Researcher: The target is an Mrr domain-containing type IV restriction endonuclease, possibly just one domain of it, from unclassified Acidobacteriota: MLTAAVIGTYGEVHATAWLRANGWRCYRNTQLPGATDIEAAAGTRSLLVQVKTAIWPNFPASLSGEEKRSIVARANRNQKEAWLAQLQINREGALVGSITWTKLN

The starting nanobody, numbered sequentially along its chain, is: QVQLVESGGGSVQAGGSLRLSCAASGVDSSISDLGWFRQAPGKQREFVAAIDLEFGVTYYADSVKGRFTITRDNAKNTMYLQMDSLKPEDTAVYYCNALRDGYPWDEGGYWGQGTQVTVSS

How does it sit?

Modeller: Its CDR2 lies against a helical surface, with Phe55 on the target's Val6, Thr9, Tyr10 and Val13. The binder's Asp33, Phe47, Tyr59 and Leu99 gather around target Arg20, while CDR3 reaches target Arg25 and Thr30. Nothing here is measured in a lab: both the structures and the outcomes are computed.

Researcher: The first step is Phe55 to Tyr, on that helical patch. Is it predicted to weaken the interaction?

Modeller: Yes, it weakens it. The variant cannot be placed reliably, so any reason is tentative, but the added hydroxyl may suit this largely nonpolar patch poorly. The start remains the working design.

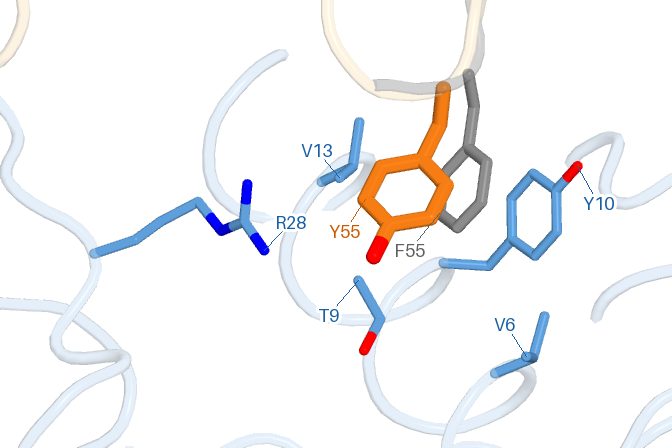
Phe55 to Tyr by target Val6, Thr9, Tyr10 and Val13, with the old side chain gray, the new one orange and target residues blue. Here and below, any dashes link polar atoms that lie close in one sampled model; only those that persist from model to model count as bonds in the text.

Researcher: Tyr103 in CDR3 only grazes target Tyr27. Would Tyr103 to Glu be expected to bind better or worse?

Modeller: Worse, so Tyr103 stays. The variant's position is uncertain, and that faint original contact doesn't explain the loss.

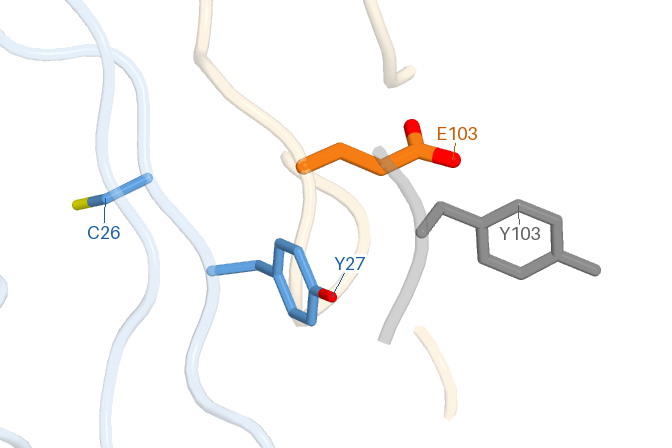
Tyr103 to Glu, laid onto the earlier pose, near target Cys26 and Tyr27.

Researcher: Pro104 also just brushes target Tyr27. Hypothetically, would Pro104 to Trp make binding worse or better?

Modeller: Far better, by the prediction, and it joins the working design. Trp104 spreads across the target's strands, meeting Arg25, Cys26, Tyr27, Glu39, Ala40 and Ala41. Its broad ring probably buries surface that proline could not reach.

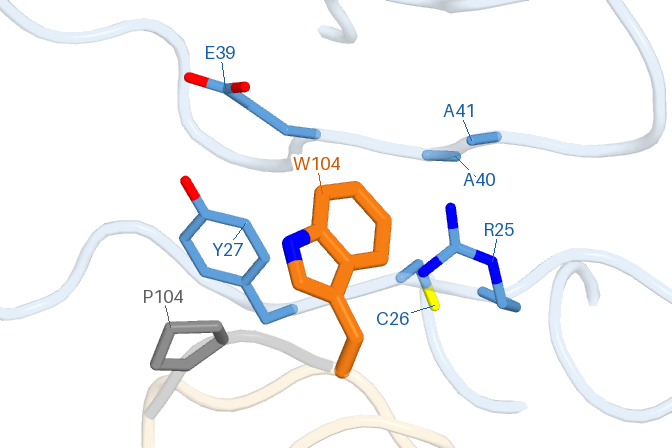
Pro104 to Trp by target Arg25 to Tyr27 and Glu39 to Ala41, with the old binder laid onto the new pose.

Researcher: Next, Phe55 to Tyr comes with Tyr59 to Met. Phe55 covers its usual patch, and Tyr59 rests on target Ala17 and Arg20. Does the pair weaken the modelled interaction?

Modeller: Yes, greatly, and neither is kept. No dependable pose emerges. Tyr55 was already unfavorable alone, and methionine lacks a ring to lay against arginine, but their shares can't be separated.

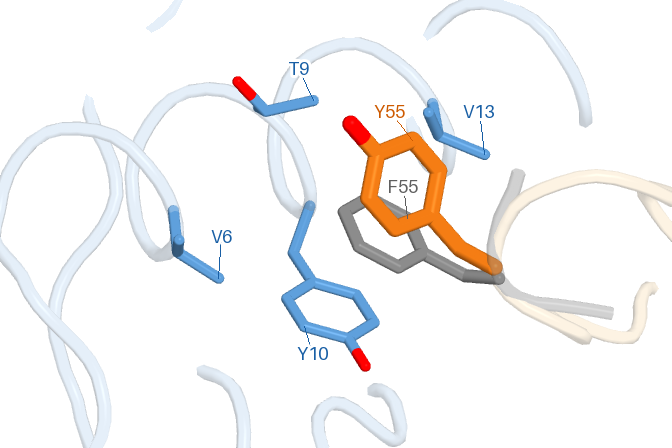
Phe55 to Tyr beside target Val6, Thr9, Tyr10 and Val13.

Researcher: Val57 in CDR2 touches target Val13 and His14. Would Val57 to Ile bind better or worse than the working design?

Modeller: Better, as predicted, and it is carried forward. Ile57 meets target Tyr10 and His14. It likely gains by reaching a little farther while keeping valine's branching next to the backbone.

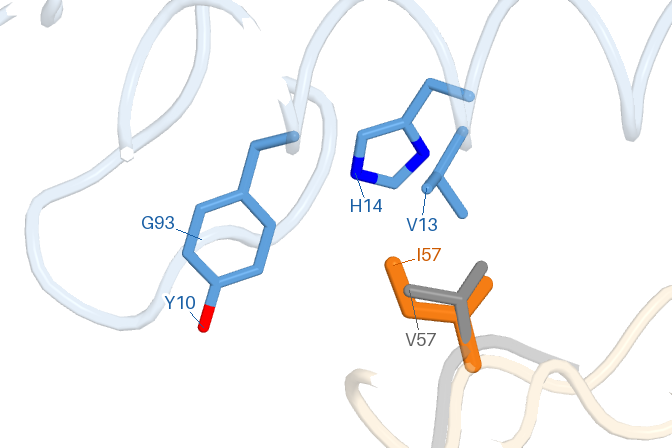
Val57 to Ile among target Tyr10, Val13, His14 and Gly93.

Researcher: In this design, Asp106 of CDR3 forms a salt bridge with target Arg25. Would Asp106 to Gly make predicted binding worse or better?

Modeller: Far worse, so Asp106 stays. Glycine holds no lasting contact. The binder's Trp105 gains a backbone hydrogen bond to target Cys26 but leaves Arg25, and Trp104 leaves target Ala41. Losing the charge pair and loosening the loop could both contribute.

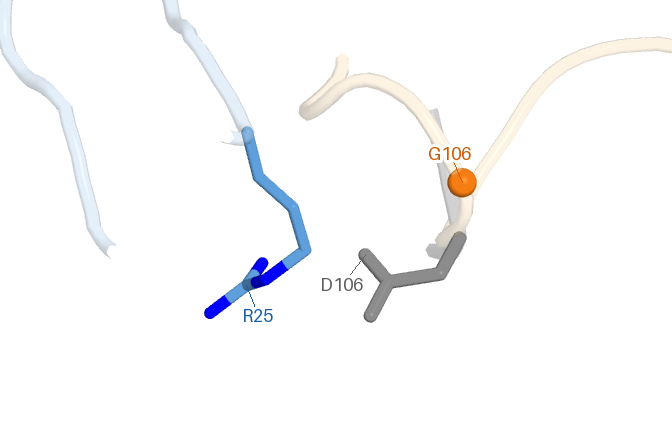
Asp106 to Gly beside target Arg25.

Researcher: Now Asp52 to Asn together with Leu99 to Glu. Asp52 sits against target Val13, and Leu99 by now only skims target Arg20. Is the interaction expected to weaken?

Modeller: No, it tightens greatly, and both enter the working design. Asn52 stays on Val13, while Glu99 lies along Arg20 and forms a salt bridge. The binder's Phe37 and Asn97 also engage Arg20, and its Ser32 hydrogen-bonds to target Arg28. Binder Asp33 and Asp106 give up their salt bridges, and Trp105 leaves target Arg25. A better-placed partner for Arg20 and less charge beside a nonpolar valine are both plausible reasons, but neither replacement is tested alone.

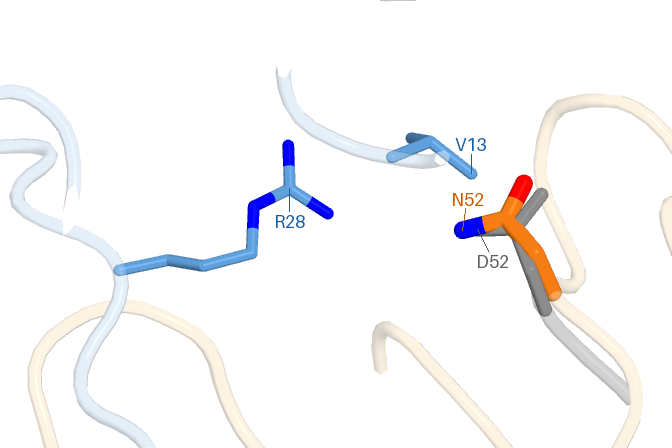
Asp52 to Asn near target Val13 and Arg28.

Researcher: Phe55 still meets target Val6, Thr9, Tyr10 and Val13. On this background, would Phe55 to Tyr bind better or worse?

Modeller: Worse, the prediction says, and Phe55 stays. Tyr55 keeps the other contacts but loses Val6, and binder Ser32 loses its bond to target Arg28. Again the hydroxyl seems a poor fit.

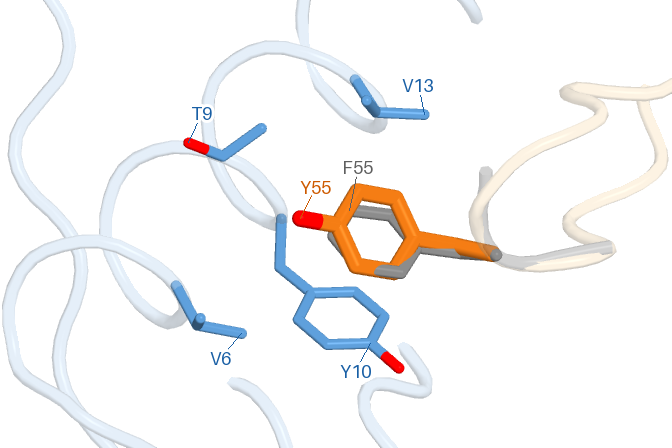
Phe55 to Tyr against target Val6, Thr9, Tyr10 and Val13.

Researcher: Asn97 hydrogen-bonds to target Arg20. Asp101 touches target Thr30 and forms a salt bridge with Arg28. Hypothetically, would Asn97 to Gly with Asp101 to Glu hurt or help?

Modeller: They are predicted to hurt, and both are dropped. Gly97 has no stable contact, and Glu101 keeps the salt bridge without the close fit against Arg28 and Thr30. The binder's Asp33 and Asp106 regain their salt bridges, but Ser32, Phe37 and Trp105 lose contacts. Either replacement could be responsible.

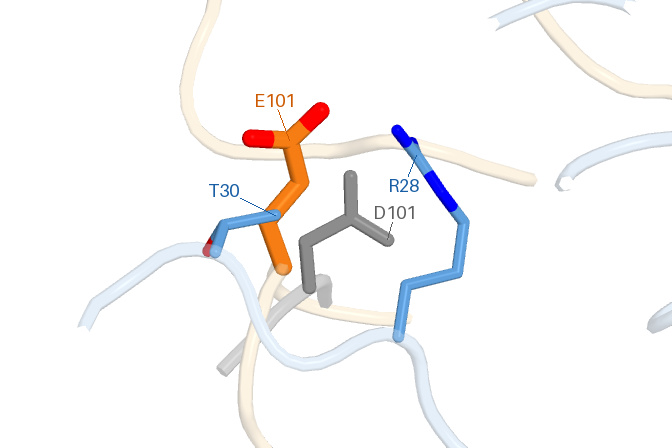
Asp101 to Glu near target Arg28 and Thr30.

Researcher: Ser32 in CDR1 hydrogen-bonds to target Arg28, and Gly102 bonds to that residue backbone to backbone. Does Ser32 to Arg with Gly102 to Ala weaken the computed interaction?

Modeller: Yes, severely, so neither stays. Both bonds go, leaving Arg32 glancing off target Thr30 and Ala102 off Tyr27. A positive charge near Arg28 may be repelled, or a methyl may disturb the backbone pairing, or both.

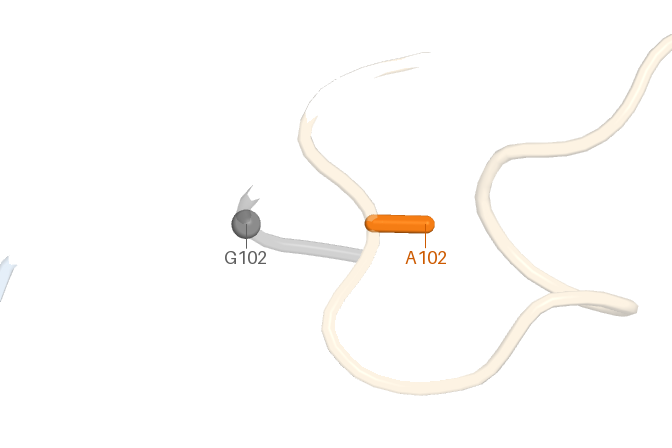
Gly102 to Ala, with the old binder laid onto the new pose and no target residue close enough to draw.

Researcher: Take Ser32 to Phe alone, at that same contact with target Arg28. Better or worse than the working design?

Modeller: Far worse in the model, and it is discarded. Phe32 rests against target Val13 and Arg28, but the hydrogen bond is gone and binder Asp101 loses its close fit to Arg28 and Thr30. The added bulk apparently cannot replace a small polar contact.

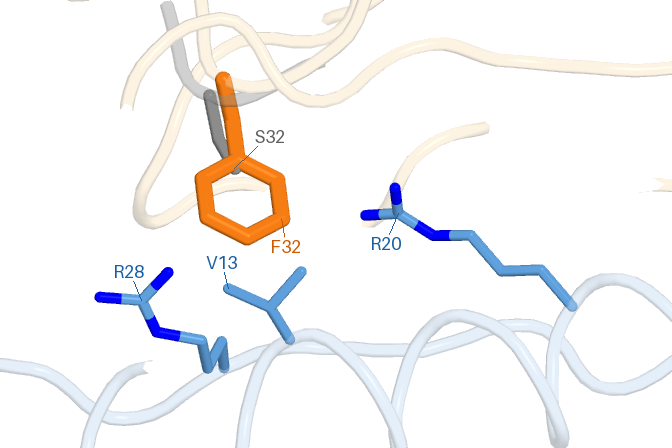
Ser32 to Phe among target Val13, Arg20 and Arg28.

Researcher: Ile57 now touches target Tyr10, Val13 and His14. Would Ile57 to Leu make predicted binding worse or better?

Modeller: Far worse, so isoleucine stays. Leu57 retains only His14, and the binder's Ser32, Phe37 and Asn97 lose their arginine contacts. The two residues are the same size, so where the side chain branches probably matters.

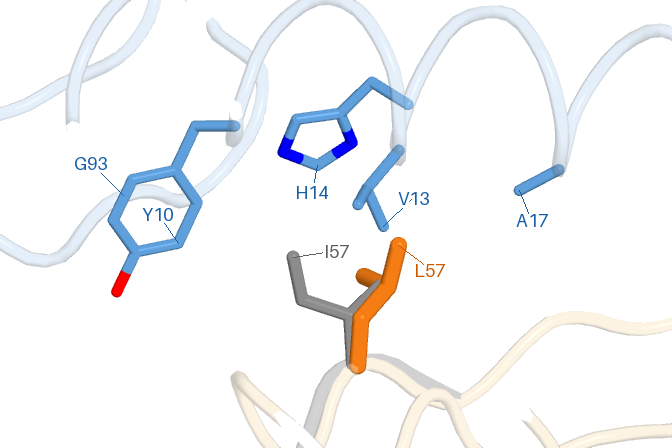
Ile57 to Leu by target Tyr10, Val13, His14 and Ala17.

Researcher: Tyr59 lies on target Ala17 and hydrogen-bonds to Arg20, while Asp101 holds target Arg28 and Thr30. Is Tyr59 to Leu with Asp101 to Leu expected to weaken the interaction?

Modeller: Yes, sharply, and both are rejected. The binder has no trustworthy placement. Each leucine removes a polar partner for an arginine, which may explain it, though neither is isolated.

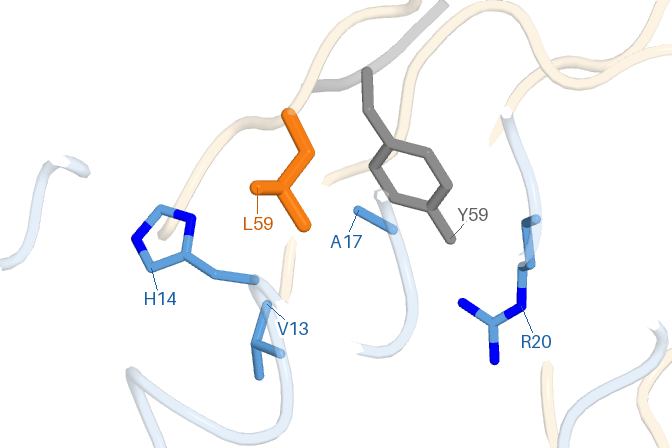
Tyr59 to Leu near target Val13, His14, Ala17 and Arg20.

Researcher: Asp33 in CDR1 now makes only slight contact with target Arg20. Would Asp33 to Tyr bind better or worse?

Modeller: The prediction is far worse, so Asp33 remains. With no reliable pose, I can only suggest that a large ring crowds the residues around Arg20, or that the negative charge still helps.

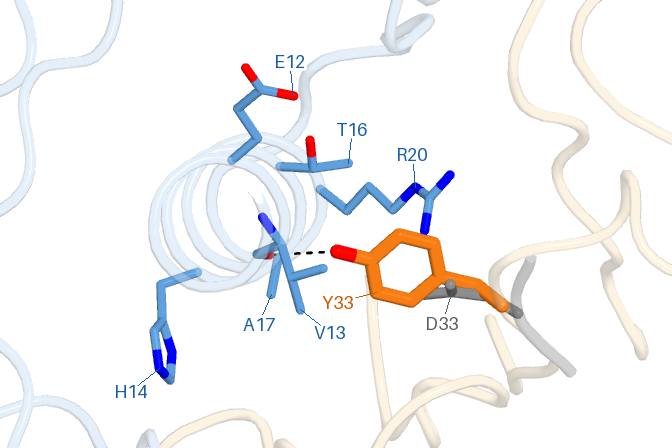
Asp33 to Tyr near target Val13, Thr16, Ala17 and Arg20.

Researcher: Hypothetically, what about Ser32 to Thr with Gly102 to Leu, where both old residues hydrogen-bond to target Arg28?

Modeller: Predicted binding is far worse, and neither is kept. The binder shifts, both bonds vanish, and Thr32 and Leu102 merely brush target Arg20 and Tyr27 respectively. Space around Arg28 may be tight, but the pair doesn't show which replacement matters more.

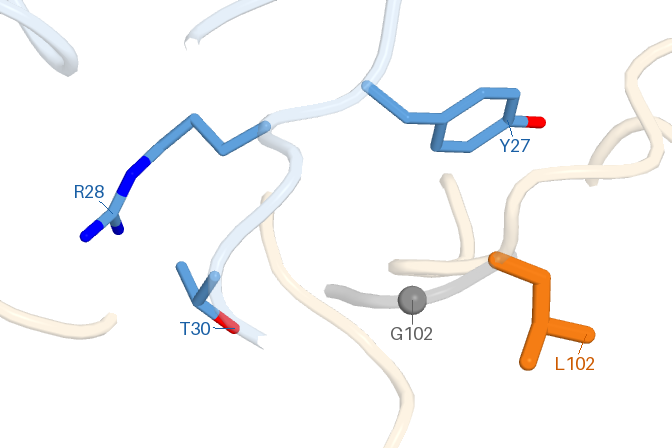
Gly102 to Leu near target Tyr27, Arg28 and Thr30.

Researcher: Tyr103 lightly touches target Cys26 and Tyr27. Does Tyr103 to Lys weaken the modelled interaction?

Modeller: Yes, greatly, so Tyr103 stays. Lys103 grazes Tyr27, while the binder's Ser32, Phe37 and Asn97 lose their arginine contacts. Since glutamate also fared worse, the sign of the charge is unlikely to be the whole explanation. The ring may support the loop's shape.

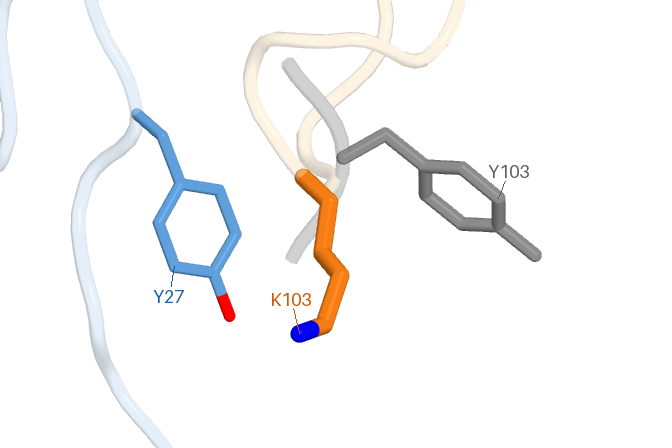
Tyr103 to Lys beside target Tyr27.

Researcher: Would Ser32 to Pro, at the hydrogen bond to target Arg28, bind better or worse than the working design?

Modeller: Far worse, as computed, and it is dropped. Pro32 hardly reaches Arg28, binder Asp101 loses its salt bridge there, and both CDR3 tryptophans lose contacts. Every replacement at position 32 loses that hydrogen bond, suggesting that serine's small size and hydroxyl matter together.

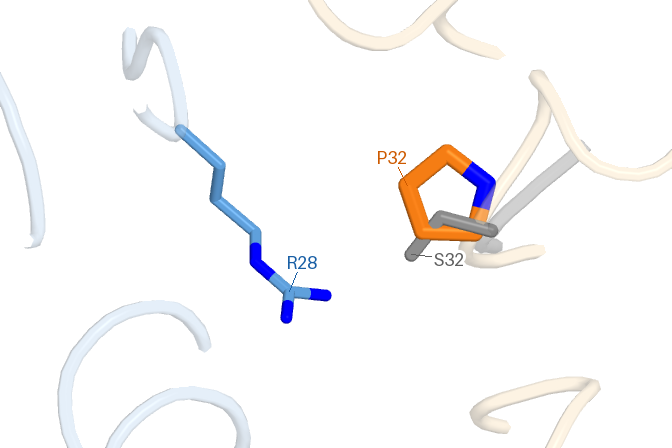
Ser32 to Pro beside target Arg28.

Researcher: Which design comes out best overall?

Modeller: The one carrying Asp52 to Asn, Val57 to Ile, Leu99 to Glu and Pro104 to Trp. It is predicted to bind far better than the start, with a confidently modelled interface: QVQLVESGGGSVQAGGSLRLSCAASGVDSSISDLGWFRQAPGKQREFVAAINLEFGITYYADSVKGRFTITRDNAKNTMYLQMDSLKPEDTAVYYCNAERDGYWWDEGGYWGQGTQVTVSS

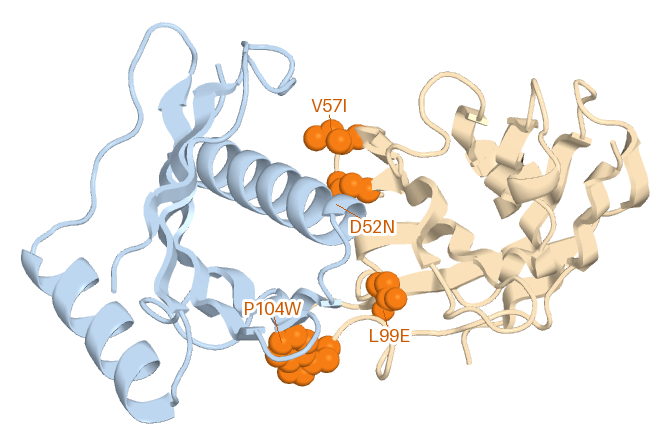
The final complex, with the target pale blue, the binder pale orange and side chains that differ from the start as orange spheres.

Researcher: What does this target want from a binder?

Modeller: The predictions favor shape-matched nonpolar side chains, Phe55 and Ile57, on the helical patch around target Tyr10 and Val13, with Asn52 alongside. On the target's strands they favor the broad ring of Trp104, with Trp105 pairing backbones with target Cys26 and Asp106 beside target Arg25.

They also favor acidic and polar partners for the target's Arg20 and Arg28. The binder's Glu99, Asn97 and Tyr59 bond to Arg20, flanked by Phe37 and Phe47, while its Ser32, Asp101 and the backbone of Gly102 hold Arg28.

They disfavor tyrosine at binder position 55, leucine at 57, glycine at 106 and replacing Ser32. Enlarging Gly102 is also suspect, though it is tried only in pairs. Even lightly touching residues deserve care, since a ring in place of Asp33 or a charge in place of Tyr103 lowers predicted binding.